# Fitting a Nanobody to Ribonuclease P Protein Component 2

The surface this nanobody covers has helices bearing both polar and hydrophobic side chains, strands with backbone groups open to hydrogen bonding, and an adjoining loop. It belongs to ribonuclease P protein component 2 from the DPANN group of archaea.

Target sequence: MNIKRKIKPLLPSLREKKRYIAFEIVSEGQIKDISAVSRQIKDNSLNFFGELGLANAGLMVVEDCWNRDAQRGIIRVNNKYMNHAKASLALISAIDGKEALVRSLGASGTLKKAKDKYMAA

Starting nanobody: QVQLQESGGGLVQPGGSLRLSCAASGFTVSSYHMSWVRQAPGEGREWVSSIMAYSGRPYYADSVKGRFTIARDNVKNTLYLLMDSLKSDDTAVYYCARLAPRPPDNSWGQGTQVTVSS

Predicted complex (target, then binder):
């Protein structure tokens, strides 16, 4: 029996892996109110996923990361739903009564990496 | 009554081209944020392209940039998706959408099938 083998994860985590998607709002003027951004993302996500799908997607807006000057933010989502989350963002057409489009900039496995890569400009 | 009717789909070989049309009635296409969304069998919906209301500024998913062009014709009140350099991964039903500020108010067409195979 080989007892010197490297320890490997024998029980994959039952916790769902998270991904952090950085996004940018494109609009004619600045969207200043993160609460309006969060409400719009949640409304579009609910419509896209339905209630059960949204619960399974685990989508959360990371409001503390909002950068008003860059018009950028971060959402957290379960890894299996990353492409669906990106699609739901792309179908936003207005935020806070202003015409807007939301672009996905990229995703990272940790909040720190997403902030360092996409929010630190 | 708002209606969207897609057409122009079909079977095409890899590298080929298609033009999808979305004939609109009950509203003016240039006054709304319009989108193309596609769905392959057993897959979730994937955003393809949008054109902003009034300005007509176009936006594309990374997977289609440089190959697809969204356009509108205000005389015919029709949205287009010009697809070049088609790949097997582009096989899907393509839907036209009029986007509203409140998502339940979005309007969708019935879809047109695009199949890319040799």
């Amino acid at each position: 029996m080989n007892i010197k083998r490297k320890i490997k994860p024998l029980l994959p985590s039952l916790r769902e892996k998270k991904r952090y998607i950085a996004f940018e709002i494109v609009s004619e003027g600045q969207i200043k109110d993160i609460s309006a951004v969060s409400r719009q993302i949640k409304d579009n996500s609910l419509n896209f996923f339905g209630e059960l799908g949204l619960a399974n997607a685990g989508l959360m807006v990371v409001e503390d990361c909002w950068n008003r000057d860059a018009q950028r933010g971060i959402i957290r989502v379960n890894n299996k739903y990353m492409n669906h989350a990106k699609a739901s963002l792309a179908l936003i057409s207005a935020i806070d009564g202003k015409e807007a489009l939301v672009r996905s900039l990229g995703a990272s496995g940790t909040l720190k990496k997403a902030k360092d890569k996409y929010m630190a400009a | 009554q708002v209606q969207l009717q897609e057409s122009g789909g079909g079977l095409v070989q890899p590298g080929g081209s298609l033009r999808l049309s979305c004939a609109a009635s009950g509203f003016t296409v240039s006054s709304y944020h319009m989108s193309w969304v596609r769905q392959a069998p057993g897959e979730g919906r994937e955003w393809v392209s949008s054109i902003m209301a009034y300005s007509g500024r176009p936006y594309y998913a990374d997977s289609v940039k440089g190959r697809f062009t969204i356009a509108r014709d205000n005389v015919k009140n029709t949205l287009y998706l010009l697809m070049d350099s088609l790949k097997s991964d582009d096989t899907a039903v393509y839907y036209c959408a009029r986007l509203a500020p409140r998502p339940p108010d979005n309007s969708w067409g019935q879809g047109t099938q695009v199949t890319v195979s040799s």

None of these binders has been made or tested; all structures and binding effects are computed. Numbering runs sequentially along each chain rather than by an antibody scheme. Each mutant is built on the current lead, initially the starting nanobody, and compared with it.

## 1. Ser35Ile

Does Ser35Ile raise binding? It doesn't; it lowers predicted binding. Ser35 in CDR1 only grazes target Leu91, whereas isoleucine packs against it, as binder Trp108 now does too. Added contact does not explain a loss, though the larger side chain may crowd this spot.

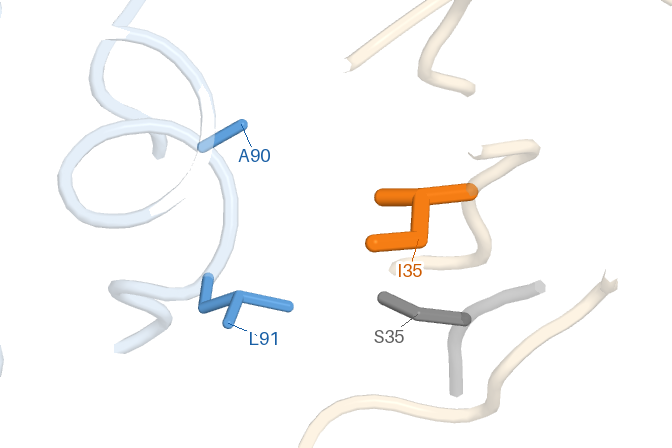
Ser35Ile, with the old side chain in gray, the new one in orange, and target Ala90 and Leu91 in blue. Here and below, any dashes link polar atoms that lie close in one sampled model; the text follows the consensus of the predictions, so the two can differ.

## 2. Leu99Ile

Does Leu99Ile make the association less stable? Yes, the modelled association weakens. Both side chains at this CDR3 position rest against target Leu91 and Ser93, and the mutant adds a backbone hydrogen bond to Ser93. The contacts leave the decline unexplained; perhaps branching close to the backbone suits the loop less well.

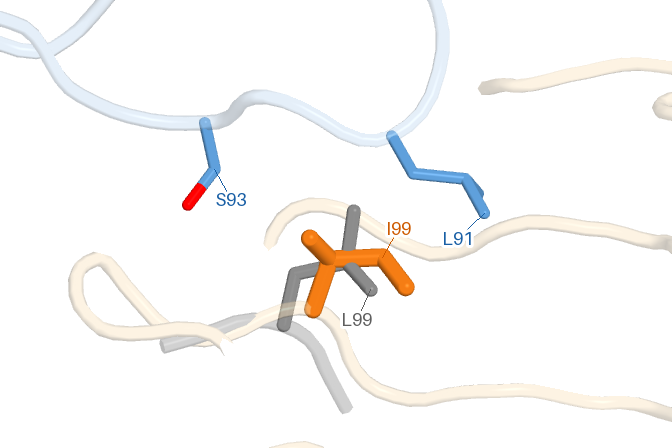
Leu99Ile beside target Leu91 and Ser93.

## 3. Ser50Met and Ala53Asp

Would dropping Ser50Met with Ala53Asp from the panel mean missing a better binder? No, predicted binding declines sharply. In the lead's CDR2, Ser50 brushes target Ala90 and Leu101, and the Ala53 backbone hydrogen-bonds to target Glu99. The mutant cannot be placed reliably on the target. Methionine's bulk or repulsion between aspartate and Glu99 could be responsible.

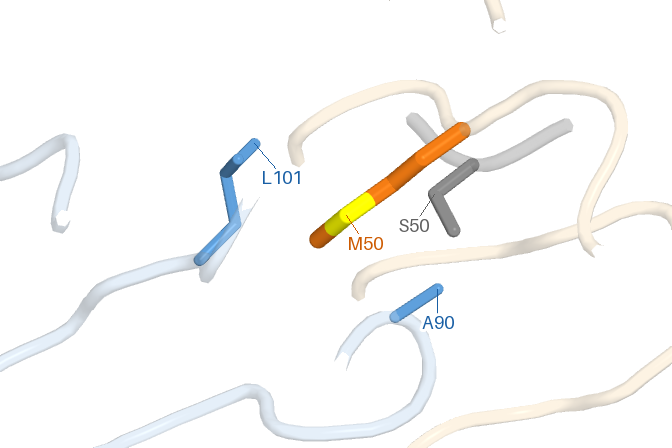
Ser50Met beside target Ala90 and Leu101.

## 4. Pro104Glu

If built, would Pro104Glu beat the current lead? Most likely, yes: it is predicted to bind better. Proline and glutamate at this CDR3 position both merely skim target Asn47, so the contacts offer no reason for the gain. Pro104Glu is carried forward.

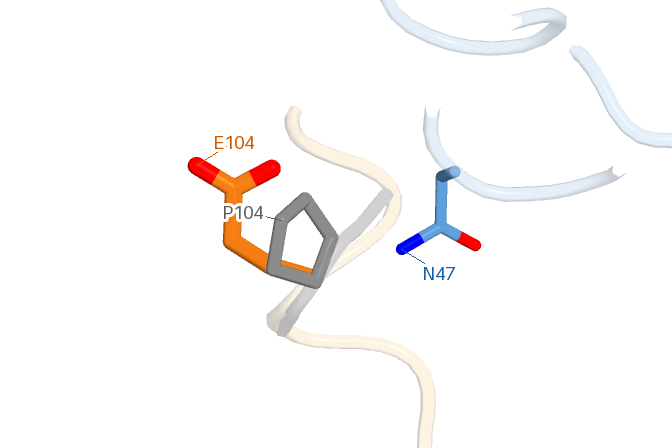
Pro104Glu near target Asn47.

## 5. Tyr59Met and Pro103Lys

Do Tyr59Met and Pro103Lys raise binding? They don't; computed binding falls steeply. In the lead, Tyr59 of CDR2 lies against target Leu101, and Pro103 of CDR3 against Asn44 and Asn47 on a target helix. No trustworthy bound arrangement emerges for the mutant. Each swap trades a rigid ring for a flexible chain, and either might spoil the fit.

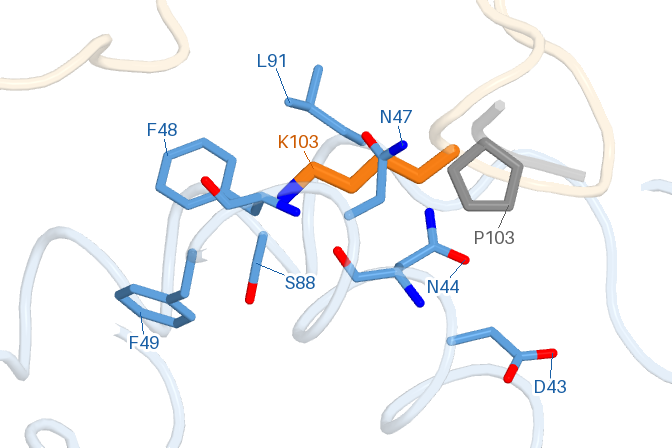
Pro103Lys laid onto the earlier design's pose, near target residues including Asp43, Asn44, Asn47 and Phe48.

## 6. Ala100Gly

Does Ala100Gly in the binder destabilize the complex? Yes, the predicted association is much less stable. Glycine keeps alanine's backbone hydrogen bond to target Ser93, but the neighbouring binder Pro101 loses its backbone bond to target Gln40 and its packing against target Ala94. Glycine allows more backbone freedom, so alanine probably helps hold CDR3 in shape.

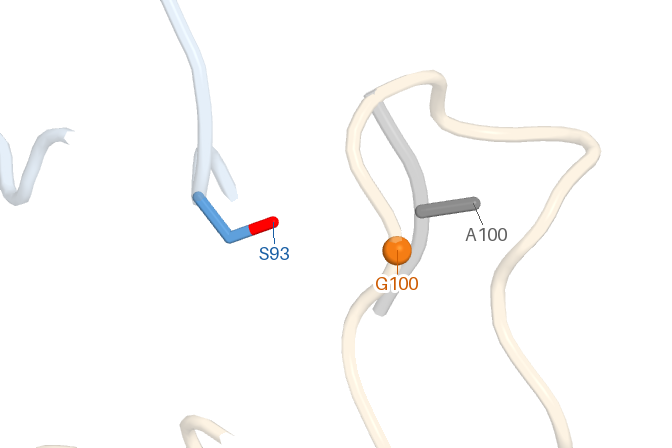
Ala100Gly beside target Ser93.

## 7. Ser35Met, Ala53His and Pro103Asn

Would we overlook a better binder by skipping Ser35Met with Ala53His and Pro103Asn? No, this mutant is expected to bind far worse. In the lead, these positions meet target Leu91, Glu99 and the Asn44–Asn47 pair, respectively. With all three CDRs changed and no dependable model of the complex, the loss cannot be assigned from this mutant alone.

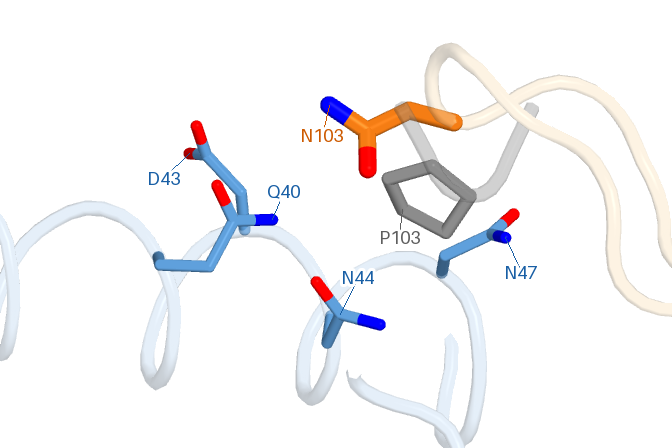
Pro103Asn with target Gln40, Asp43, Asn44 and Asn47.

## 8. Ser35Phe and Pro101Met

Would a nanobody carrying Ser35Phe and Pro101Met outbind the current lead? Probably not; it is predicted to fall far short, and its placement is uncertain. Phenylalanine may be too large beside target Leu91. Methionine, meanwhile, removes the proline ring that may position CDR3 against target Gln40 and Ala94.

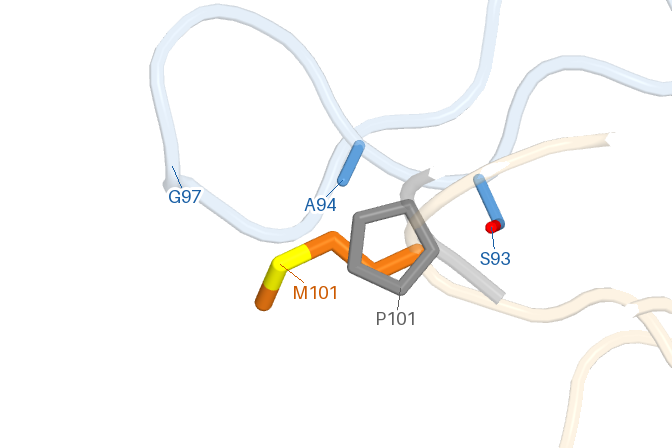
Pro101Met with target Ser93, Ala94 and Gly97.

## 9. Ser35Met

Does Ser35Met alone improve binding? No, it greatly reduces predicted binding. The lead's serine lightly touches target Leu91, while methionine leaves no credible docking arrangement. This swap could by itself account for mutant 7. Taken with isoleucine and phenylalanine, it suggests that position 35 has little room to spare.

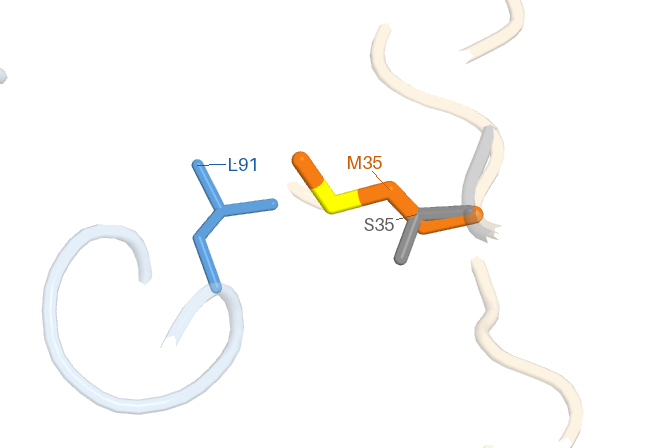
Ser35Met laid onto the earlier design's pose, beside target Leu91.

## 10. His33Tyr and Pro103His

Do His33Tyr and Pro103His loosen the association? Yes, by a wide margin in the prediction. Tyr33 in CDR1 keeps histidine's packing against target Ser93 and Leu101. Binder His103 gains a hydrogen bond to target Asn47 but loses touch with Asn44. Hydrogen bonds also vanish between binder Arg45 and the target Phe48 backbone, and between the binder Pro101 backbone and target Gln40. A new local bond may come at the price of the wider fit.

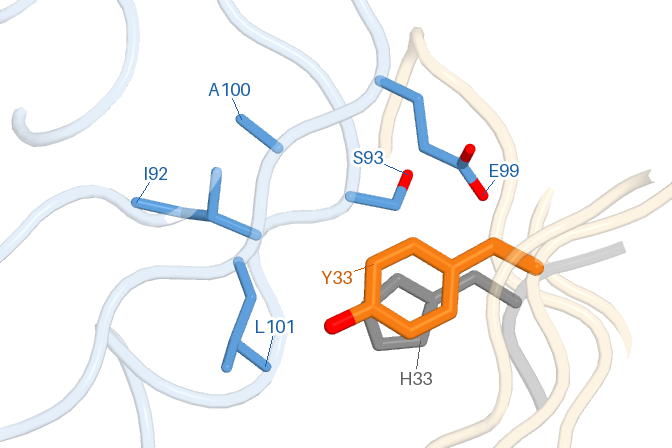
His33Tyr with target Ile92, Ser93, Glu99, Ala100 and Leu101.

## 11. His33Lys, Met52Phe and Ala53Ser

Would leaving out His33Lys with Met52Phe and Ala53Ser cost us a better binder? Yes, keep it; predicted binding improves. Binder Lys33 gives up contact with target Leu101 but hydrogen-bonds to the backbone of target Ile92 and Ala100. In CDR2, Phe52 covers target Ala100 as well as Glu99 and Leu101, and the Ser53 hydroxyl adds a bond to Glu99. Binder Tyr59 also gains contact with target Val26. No swap can be credited separately, and all three enter the current lead.

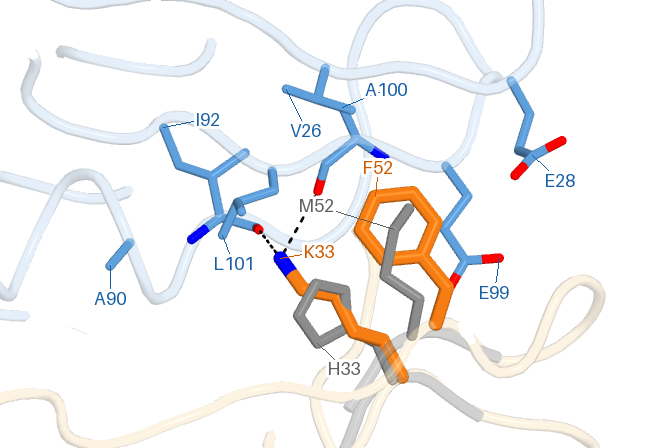
His33Lys and Met52Phe among target residues including Ile92, Glu99, Ala100 and Leu101.

## 12. Ser53Asn and Leu99Asn

Suppose Ser53Asn and Leu99Asn were built together: would they beat the lead? Probably not; computed binding is far weaker, with no settled position on the target. In the lead, Ser53 bonds to target Glu99 and Leu99 leans on target Leu91. A polar amide is plausibly a poor partner for that leucine, although either swap could contribute.

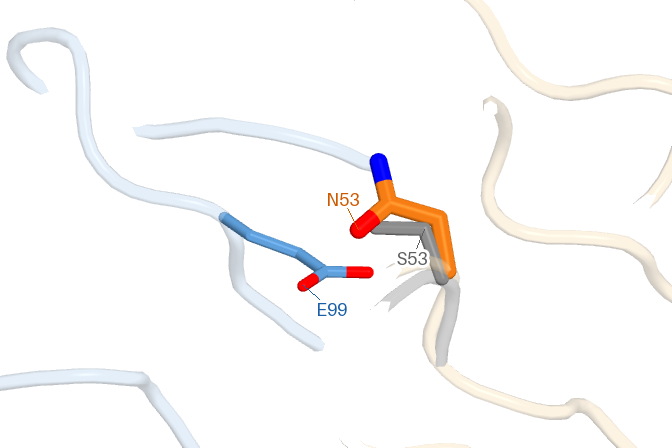
Ser53Asn beside target Glu99.

## 13. Lys33His and Phe52Leu

Do Lys33His and Phe52Leu raise binding? They do, in the prediction. The restored His33 contacts target Ser93 and Leu101 and bonds to the target Ala100 backbone, though no longer to Ile92. Binder Leu52 stays against target Glu99 and Leu101 but leaves Ala100. Binder Ser53 loses its side-chain bond to Glu99, while its neighbour Tyr54 gains packing against target Ser27 and Glu99 and a bond to the Ser27 backbone. The smaller leucine may let CDR2 settle differently, but the swaps are not separated. Both are carried forward.

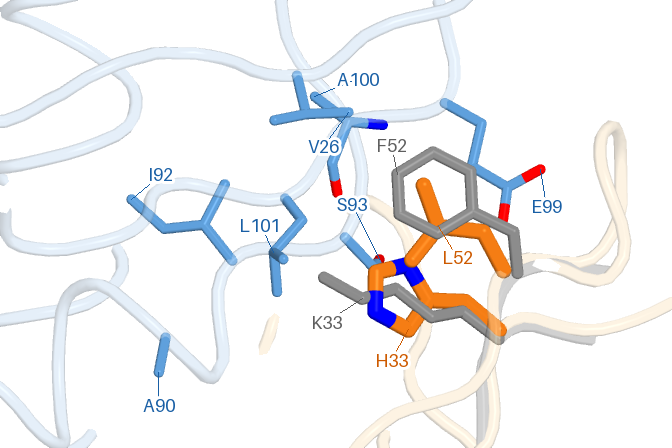
Lys33His and Phe52Leu among target residues including Ser93, Glu99, Ala100 and Leu101.

## 14. Leu99Asp and Pro103Ala

Is the association less stable with Leu99Asp and Pro103Ala? Yes, it is modelled as far less stable, and the bound geometry is unresolved. The lead's Leu99 sits against target Leu91 and Ser93, and its Pro103 against target Asn44 and Asn47. Burying a charge beside Leu91 is a likely cost, and losing proline may add to it.

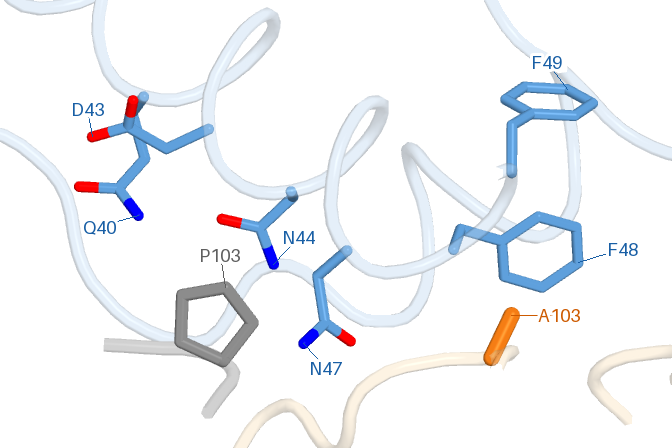
Pro103Ala laid onto the earlier design's pose, near target residues including Asn44 and Asn47.

## 15. Ser53His

Would setting Ser53His aside mean missing a better binder? No, predicted binding is about the same. The bond to target Glu99 comes from the binder's backbone and survives, which may explain the tolerance. Binder His33 trades its bond to target Ala100 for packing against Glu99. The current lead keeps serine.

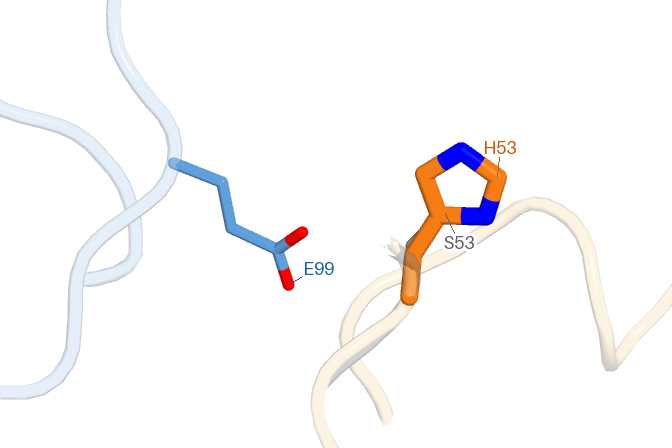
Ser53His beside target Glu99.

## 16. Tyr54Arg and Pro103Ala

If made, would Tyr54Arg with Pro103Ala surpass the current lead? Probably not; it is expected to fall short. Arg54 forms a salt bridge with target Glu28 but gives up tyrosine's packing and hydrogen bonds at target Ser27 and Glu99. Binder Ser53 regains its side-chain bond to Glu99, while His33 loses its bond to target Ala100. Ala103 preserves proline's contacts, which points toward the missing tyrosine without proving it responsible.

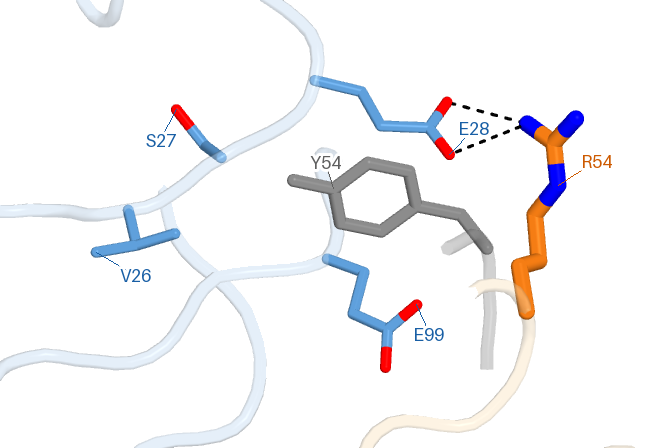
Tyr54Arg with target Val26, Ser27, Glu28 and Glu99.

## 17. Tyr54Arg, Tyr59Ile and Pro103Ser

Do Tyr54Arg, Tyr59Ile and Pro103Ser strengthen binding? They don't; predicted binding drops heavily, and the model is too uncertain to show new contacts. The swaps remove the rings that meet target Ser27, Val26 and Asn44, respectively, so the interface may lose support in several places at once.

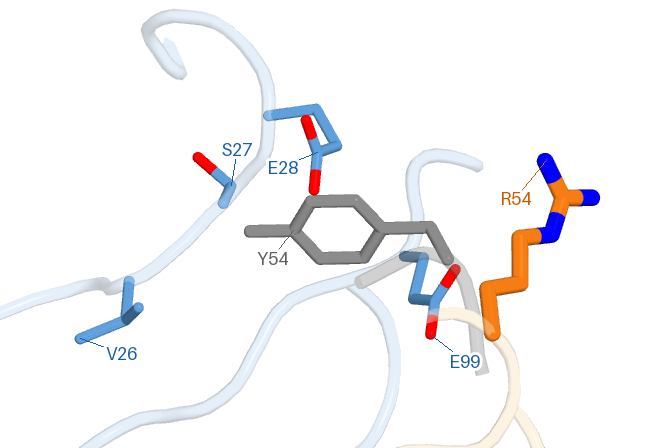
Tyr54Arg near target Val26, Ser27, Glu28 and Glu99.

## What does this target want?

The best design is mutant 13, which differs from the start by Met52Leu, Ala53Ser and Pro104Glu. It is predicted to bind far better than the start, with a confidently modelled interface.

Final sequence: QVQLQESGGGLVQPGGSLRLSCAASGFTVSSYHMSWVRQAPGEGREWVSSILSYSGRPYYADSVKGRFTIARDNVKNTLYLLMDSLKSDDTAVYYCARLAPRPEDNSWGQGTQVTVSS

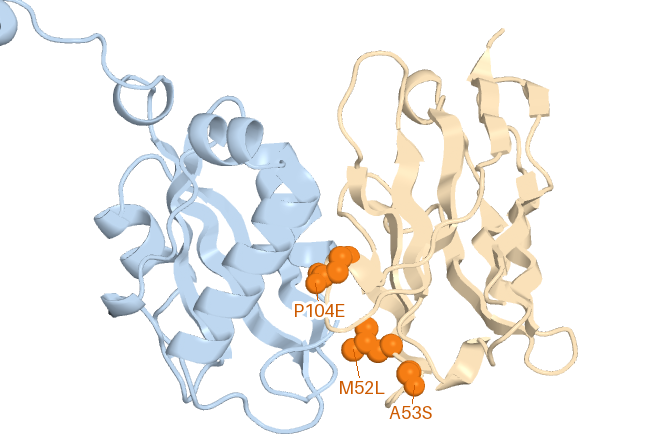
The whole final complex, with the target in pale blue, the binder in pale orange, and side chains that differ from the start as orange spheres.

Along the target's strands and nearby loops, the predictions favor packing combined with backbone hydrogen bonds. Binder His33, Leu52 and Tyr59 gather around target Leu101, while Tyr54 spans target Ser27, Glu28 and Glu99. Binder position 53 bonds through its backbone and accepts serine or histidine.

Toward the helices, they favor hydrophobic Leu99 against target Leu91 and a CDR3 that keeps Ala100, Pro101 and Pro103, although those prolines are only changed alongside other residues. Glutamate is preferred to proline at binder position 104, for no evident contact reason. Framework Val37, Arg45 and Trp47 complete the interface against target Leu91, Phe48 and Ala90, respectively.

In the binder, the predictions disfavor bulk at position 35, isoleucine at 99 and glycine at 100. Less directly, the combined swaps argue against polar or charged residues at 99, against pairing Met50 with Asp53, and against replacing the tyrosines at 54 and 59.